A binder for this site on a Bacillota MarR family winged helix-turn-helix transcriptional regulator has to cover a chemically mixed surface. Aliphatic and aromatic side chains, which favor burial, project from helices beside charged and polar groups, which need new partners if they give up water.

The target sequence was: MEYNNNFLHWFKQIGEMIEKNGNSKLKDFGLTLSQCHILVYLRHKEEFQASYKEIETISKVAQSSAASMISRLEARGFVKTFTAKTDKRIKLLELTELGKSCVEATAKYIDELENELFEKLTEEEKQTLFVLLIKITN

The starting binder, a 115-residue nanobody, was: QVQLQESGGGLVQAGGSLRLSCAASGSSISSYLTTWYRQAPGKQREWVATMDKSGLIAYASSVEGRFTLSRDNAKNTVYLQMNSLKPEDTAVYYCNLKYGYLQYWGQGTQVTVSS

Co-folded model of the target and the binder:
């Protein structure tokens, strides 16, 4: 089986391209695309809070990798961490005011990333691709 | 906090129609992917239809041509018009909003189609 000639290879390459280009666009903010996704997730959460376990789940990474990403975000002042009042074994993080501002400031670069991904497609082709992607992910 | 409330379910005879509504509060639906799922007793949840923020719509093949997804941004409500209903459409229907990995779910509304 030739990896370069099947859809699994193309989806992998697209994913890697998105991550590389996203990280490049976010470099001046000192963020990776994965870290930006964490901040956006928190921005939409009640009281802007989530557990470390939630972050592990949405990031699809090991517990130690999630903790490392959160630690870097805390060091930059984008989140603060604490333990839950109801159970001190549960570690939580909350988006700070600086983190909220960072989400707003990076939004246009995320829009640019999507626009660049599809710039060679016609509107009809984008619409068809949407339908196909929704079908295969459901 | 985003909350979703489905309504419009009920009992209907085969061939009939129902219109489901999903009213959202706490955020504008225009920023999300809006999806209907359904789940029959003892079965896994099944995707029904999705609309993106630009209004592009995808339907499951089992409902295409019979169901129509729409939204009213002013009322912050998503609609599922269900025509030509079949007993196989009997399920609890769930409204879902997605933004990346972030999801919000309604409580569901029962649709029962009798022969």
């Amino acid at each position: 089986m030739e990896y370069n000639n099947n859809f699994l290879h193309w989806f992998k390459q697209i994913g890697e391209m998105i991550e590389k280009n996203g990280n490049s666009k976010l470099k001046d903010f000192g963020l990776t695309l994965s870290q930006c996704h964490i901040l956006v997730y928190l921005r939409h959460k009640e009281e802007f809070q989530a557990s470390y376990k939630e972050i592990e789940t949405i990031s699809k990474v090991a517990q130690s990798s999630a903790a490392s990403m959160i630690s870097r975000l805390e060091a930059r002042g984008f989140v603060k961490t604490f333990t839950a009042k109801t159970d001190k074994r549960i570690k939580l993080l909350e988006l700070t005011e600086l983190g909220k501002s960072c989400v707003e400031a990076t939004a246009k670069y995320i829009d640019e990333l999507e626009n660049e991904l599809f710039e060679k497609l016609t509107e009809e082709e984008k619409q068809t691709l949407f339908v196909l992607l929704i079908k295969i992910t459901n | 906090q985003v909350q979703l409330q489905e309504s419009g379910g009920g009992l209907v005879q085969a061939g009939g129609s129902l219109r489901l509504s999903c009213a959202a509060s706490g955020s504008s639906i225009s920023s999300y992917l809006t999806t209907w799922y359904r789940q029959a007793p003892g079965k896994q949840r099944e995707w029904v239809a999705t609309m993106d923020k630009s209004g592009l719509i995808a339907y499951a093949s089992s409902v295409e041509g019979r169901f129509t997804l729409s939204r009213d941004n002013a009322k912050n409500t998503v609609y599922l018009q269900m025509n030509s209903l079949k007993p196989e459409d009997t399920a609890v229907y769930y409204c879902n909003l997605k933004y990346g990995y972030l999801q919000y779910w309604g409580q569901g509304t029962q649709v029962t189609v009798s022969s």

All structures and binding outcomes here were computed, and none was tested by experiment. Each design was made from the best one so far, called the template. Numbering is sequential along each chain, not by an antibody scheme, and residues belong to the binder unless marked as the target's.

The first design made L33V in CDR1, where leucine only grazed target F130. The variant was predicted to bind about as tightly as the template, which was kept. Valine had no lasting contact, so that light touch probably mattered little.

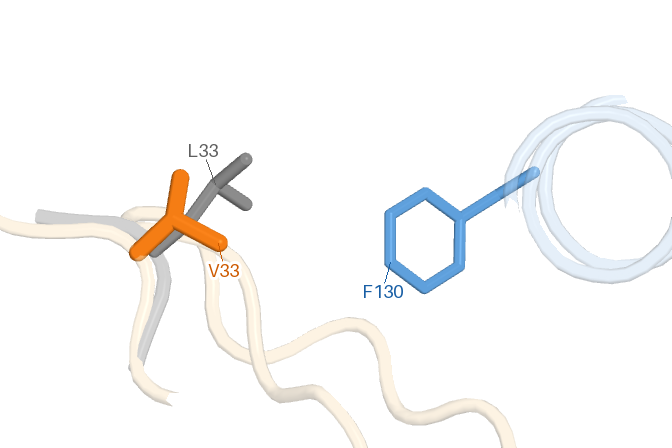
L33V near target F130, with the old side chain gray, the new one orange and target residues blue. In every panel, a dashed line is a polar contact in that particular model; only those that persist from model to model count as bonds in the text.

Y101S/L102V changed CDR3, where Y101 lay against target I58 and K60, and L102 against target Y41 and H44. Predicted affinity worsened. The binder shifted, S101 hydrogen-bonded to the backbone of target T57, V102 leaned on the same residue, and Y99 left target V40 and H44. The smaller side chains probably covered this surface less well, though neither could be blamed alone.

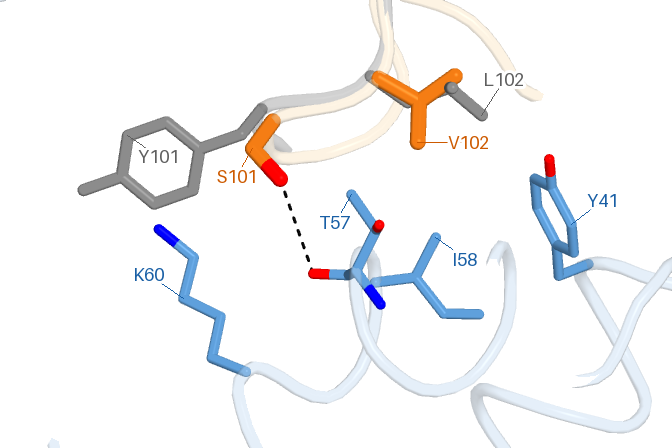
Y101S/L102V with target Y41, T57, I58 and K60, the old binder overlaid on the new pose.

Y59E/Y104W replaced a CDR2 tyrosine that brushed target K135 and a CDR3 tyrosine hydrogen-bonded to the backbone of target H44. In silico, the pair looked like a wash and was not adopted. E59 still only brushed target K135, while W104 skimmed target H44 without the bond, suggesting that bond was dispensable in this pose.

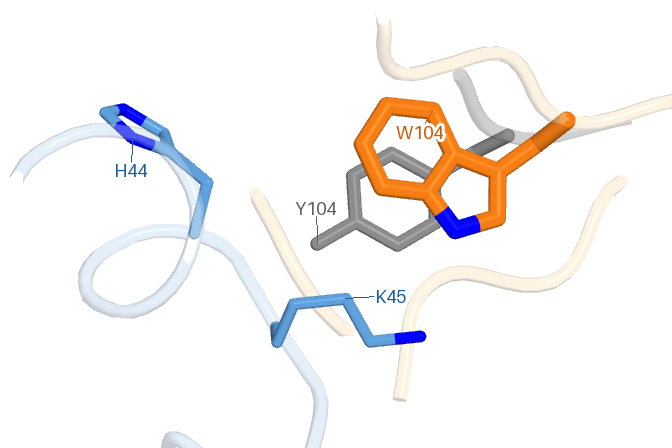
Y104W beside target H44 and K45.

A58Y changed a CDR2 alanine nestled against target F130, V131 and I134. Compared with the template, it was predicted to reduce affinity sharply. The binder could no longer be placed reliably. A methyl group apparently fitted this hydrophobic patch closely, leaving no room for an aromatic ring.

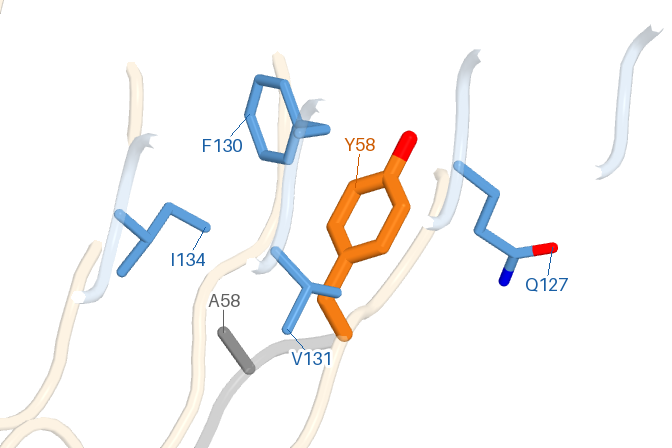
A58Y with target Q127, F130, V131 and I134.

L56I exchanged the CDR2 leucine resting on target Q127 and F130 for its isomer. Modelled binding was about as tight as before, and the template stood. Isoleucine kept both contacts and L33 settled against target F130, so the site seemed tolerant of either branching pattern.

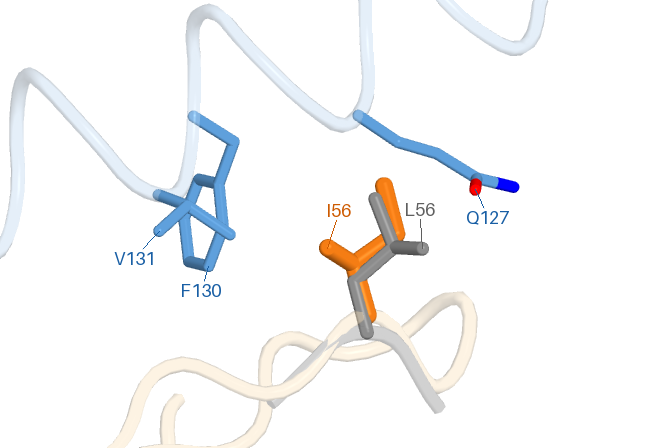
L56I with target Q127, F130 and V131.

Y32E put an acid in CDR1, where tyrosine had lightly touched target H44. Predicted affinity was maintained, leaving the template unchanged. E32 found no steady partner. Y101 gained contact with target Y41 while Y99 lost target V40, changes that may have offset each other.

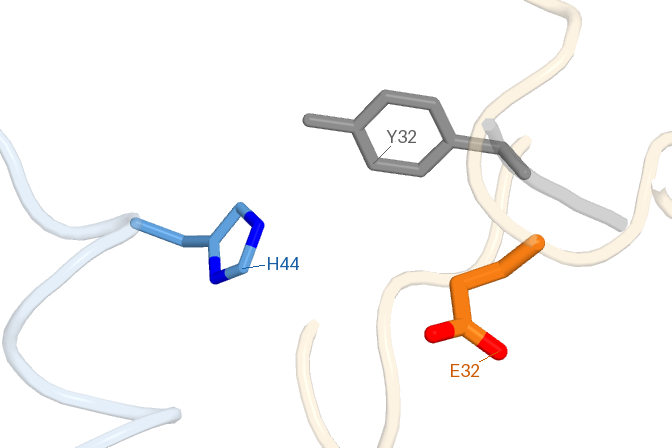
Y32E near target H44.

Y99G removed the CDR3 side chain that lay against target V40 and H44. Checked computationally, it looked like a downgrade. Glycine made no persistent contact, and the likely cost was the surface that the ring had buried, perhaps along with added loop flexibility.

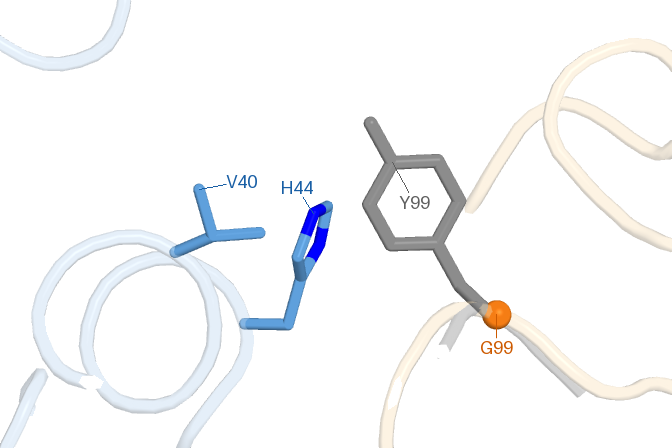
Y99G with target V40 and H44.

S54Y/L56P altered CDR2, where S54 had no regular partner and L56 rested on target Q127 and F130. The pair was predicted to enhance affinity and became the template. Y54 remained unengaged and P56 kept leucine's partners, but the pose moved. V2 now met target K45, G26 formed a backbone-to-backbone hydrogen bond with target E46, and S27 bonded to the backbone of target H44. Y99 left target V40 and H44, and Y101 stopped packing against target I58. Proline restricts the backbone and might have encouraged this reseating, but its effect was not separated from that of Y54.

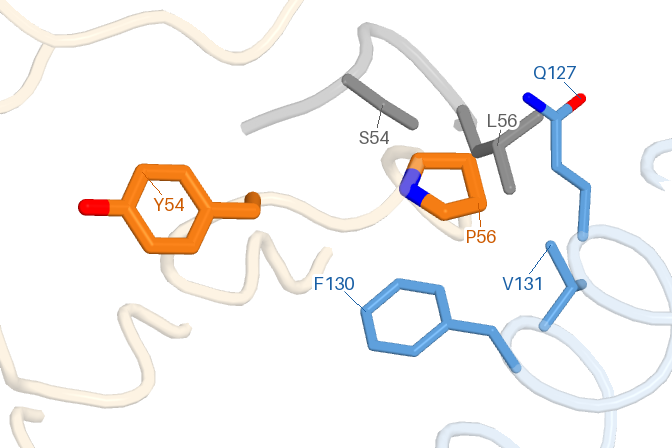
S54Y/L56P with target Q127, F130 and V131.

Y99R/Y101F changed two CDR3 tyrosines. In the new template, Y99 lay among target H37, Y41 and I58, hydrogen-bonding to the backbones of the first two and to the histidine side chain. Y101 touched target K60 and shared a backbone hydrogen bond with target I58. This variant was predicted to bind less tightly. In a shifted pose, R99 bonded to target H44, L102 also met that histidine, and F101 lay on target Y41 and I58. The recently gained V2, G26 and S27 contacts vanished, probably outweighing these replacements.

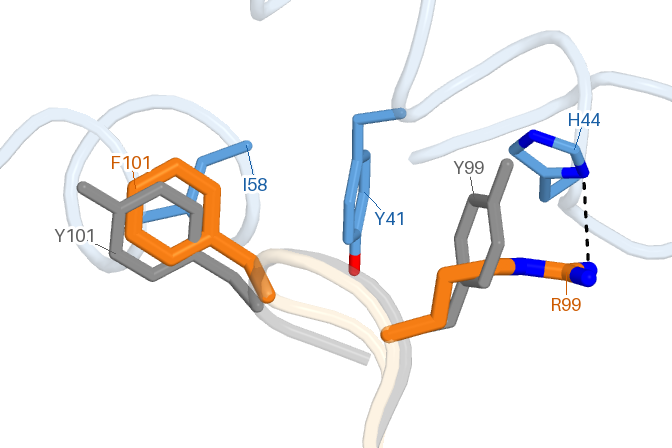
Y99R/Y101F with target Y41, H44 and I58, the old binder overlaid on the new pose.

Y59T replaced the CDR2 tyrosine that just reached target K135. Computed affinity worsened greatly, and no dependable pose emerged. So slight a contact does not explain this, especially as glutamate had been tolerated here alongside Y104W on the earlier template.

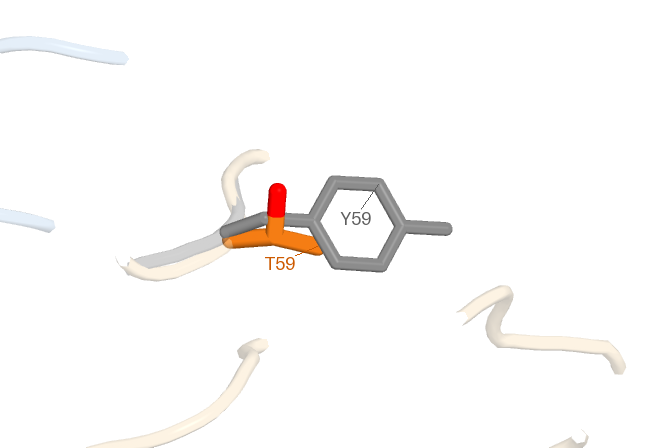
Y59T, with the variant overlaid on the earlier design's pose.

S28T added a methyl group to a CDR1 serine that sat against target H44 and shared a backbone hydrogen bond with it. In silico, this looked like an upgrade, and it joined the template. T28 kept both interactions and made another hydrogen bond to the histidine's backbone. Threonine's branching may have helped orient its hydroxyl.

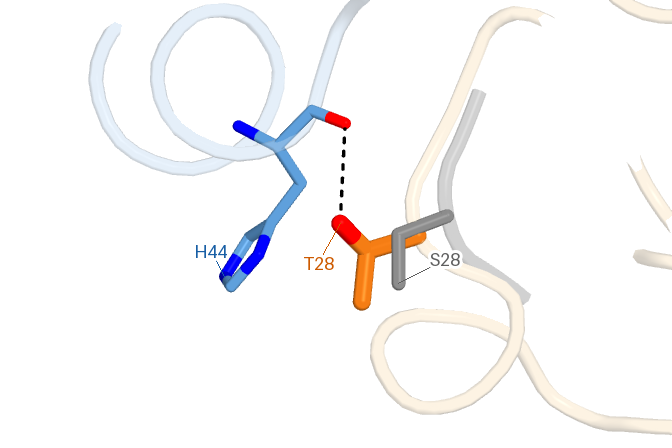
S28T beside target H44.

P56E/L102I changed the CDR2 proline on target Q127 and F130 and the CDR3 leucine, which now lay against target Y41, T57 and I58. Relative to the template, it was predicted to reduce affinity severely. E56 kept proline's partners and hydrogen-bonded to target Q127, while I102 met target Y41 and H44. The binder shifted, regaining the starting contacts of Y99 and Y101 but losing those of V2, G26 and S27. That reversal was a plausible cause, and either substitution could have driven it.

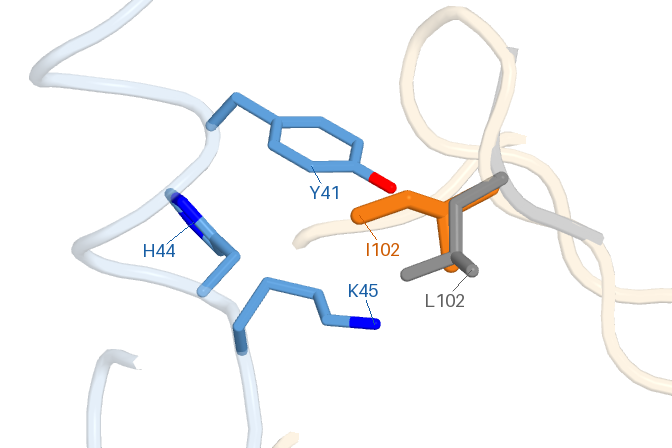
L102I with target Y41, H44 and K45, the old binder overlaid on the new pose.

P56R alone replaced the same proline on target Q127 and F130. The variant was predicted to bind more tightly and became the template. R56 stayed against target F130 and formed a salt bridge with target E114, while Y101 regained packing against target I58. Arginine probably suited the position because its long stem could cover the ring while its charged tip reached an acid.

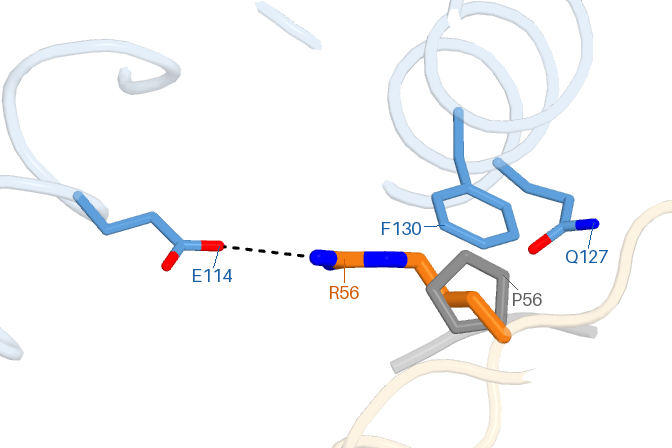
P56R with target E114, Q127 and F130.

Y101K replaced the CDR3 tyrosine that lay across target I58 and K60 and bonded to the isoleucine's backbone. Predicted affinity fell. K101 touched only target K60, bringing two positive charges together, and Y99 lost its bonds to the backbones of target H37 and Y41. Repulsion and lost packing probably unsettled the loop.

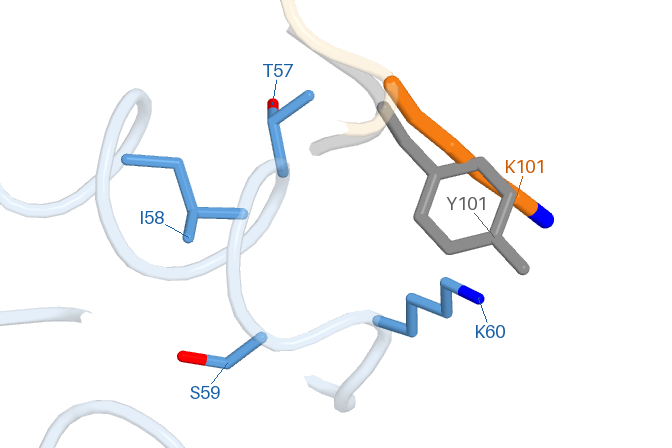
Y101K with target T57, I58, S59 and K60.

Y99V changed the CDR3 tyrosine that contacted target H37, Y41 and I58 and supplied those two bonds. Checked computationally, it looked like a major downgrade. Valine reached only target Y41, presumably because it had neither the length to span the site nor a hydroxyl for hydrogen bonding.

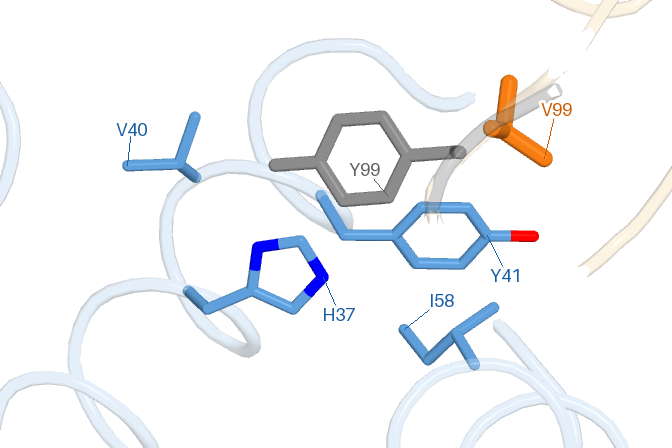
Y99V with target H37, V40, Y41 and I58.

D52E lengthened the CDR2 acid resting on target F130. It was predicted to preserve affinity and was not carried forward. E52 kept the contact, while R56 traded its salt bridge with target E114 for one with target E123, near the like-charged target K126. The exchange apparently brought no net benefit.

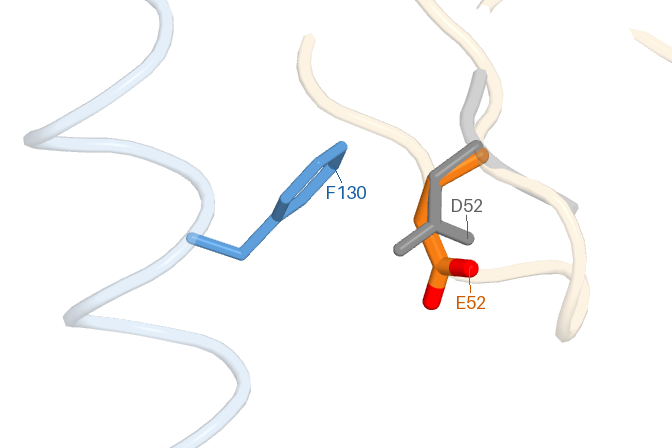
D52E beside target F130.

The best design overall carried S28T/S54Y/L56R. It had a confidently modelled interface and was predicted to bind far better than the start. Its sequence was: QVQLQESGGGLVQAGGSLRLSCAASGSTISSYLTTWYRQAPGKQREWVATMDKYGRIAYASSVEGRFTLSRDNAKNTVYLQMNSLKPEDTAVYYCNLKYGYLQYWGQGTQVTVSS

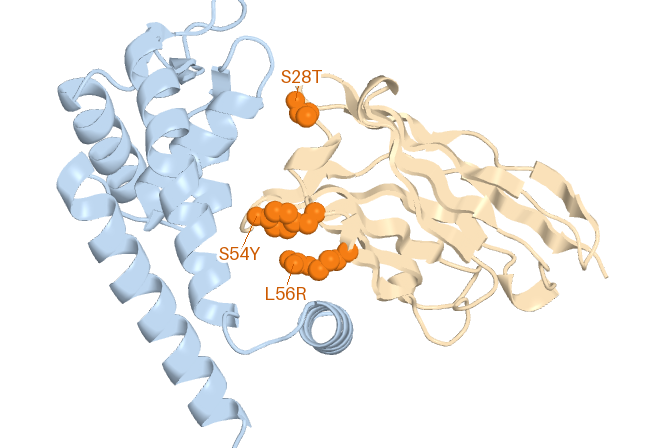
The final complex, with the target pale blue, the binder pale orange and the S28T/S54Y/L56R side chains as orange spheres.

The predictions favored a binder that held two patches together. On the target helix bearing F130, V131 and I134, they favored a small alanine at 58, flanked by packing from W47, T50 and D52. Position 56 accepted nonpolar side chains but did best with arginine, which also reached a target acid.

Around target H37, Y41, H44 and I58, they favored tyrosine at 99 for packing and hydrogen bonds, tyrosine at 101, and threonine at 28, supported by L102, Y104 and the bonds from G26 and S27 to the target backbone. Y54 was carried along without its own contribution being established. The changes to avoid were bulk at 58, small residues at 99, positive charge at 101 beside target K60, threonine at 59, and combinations that pulled CDR1 away from target H44 and E46.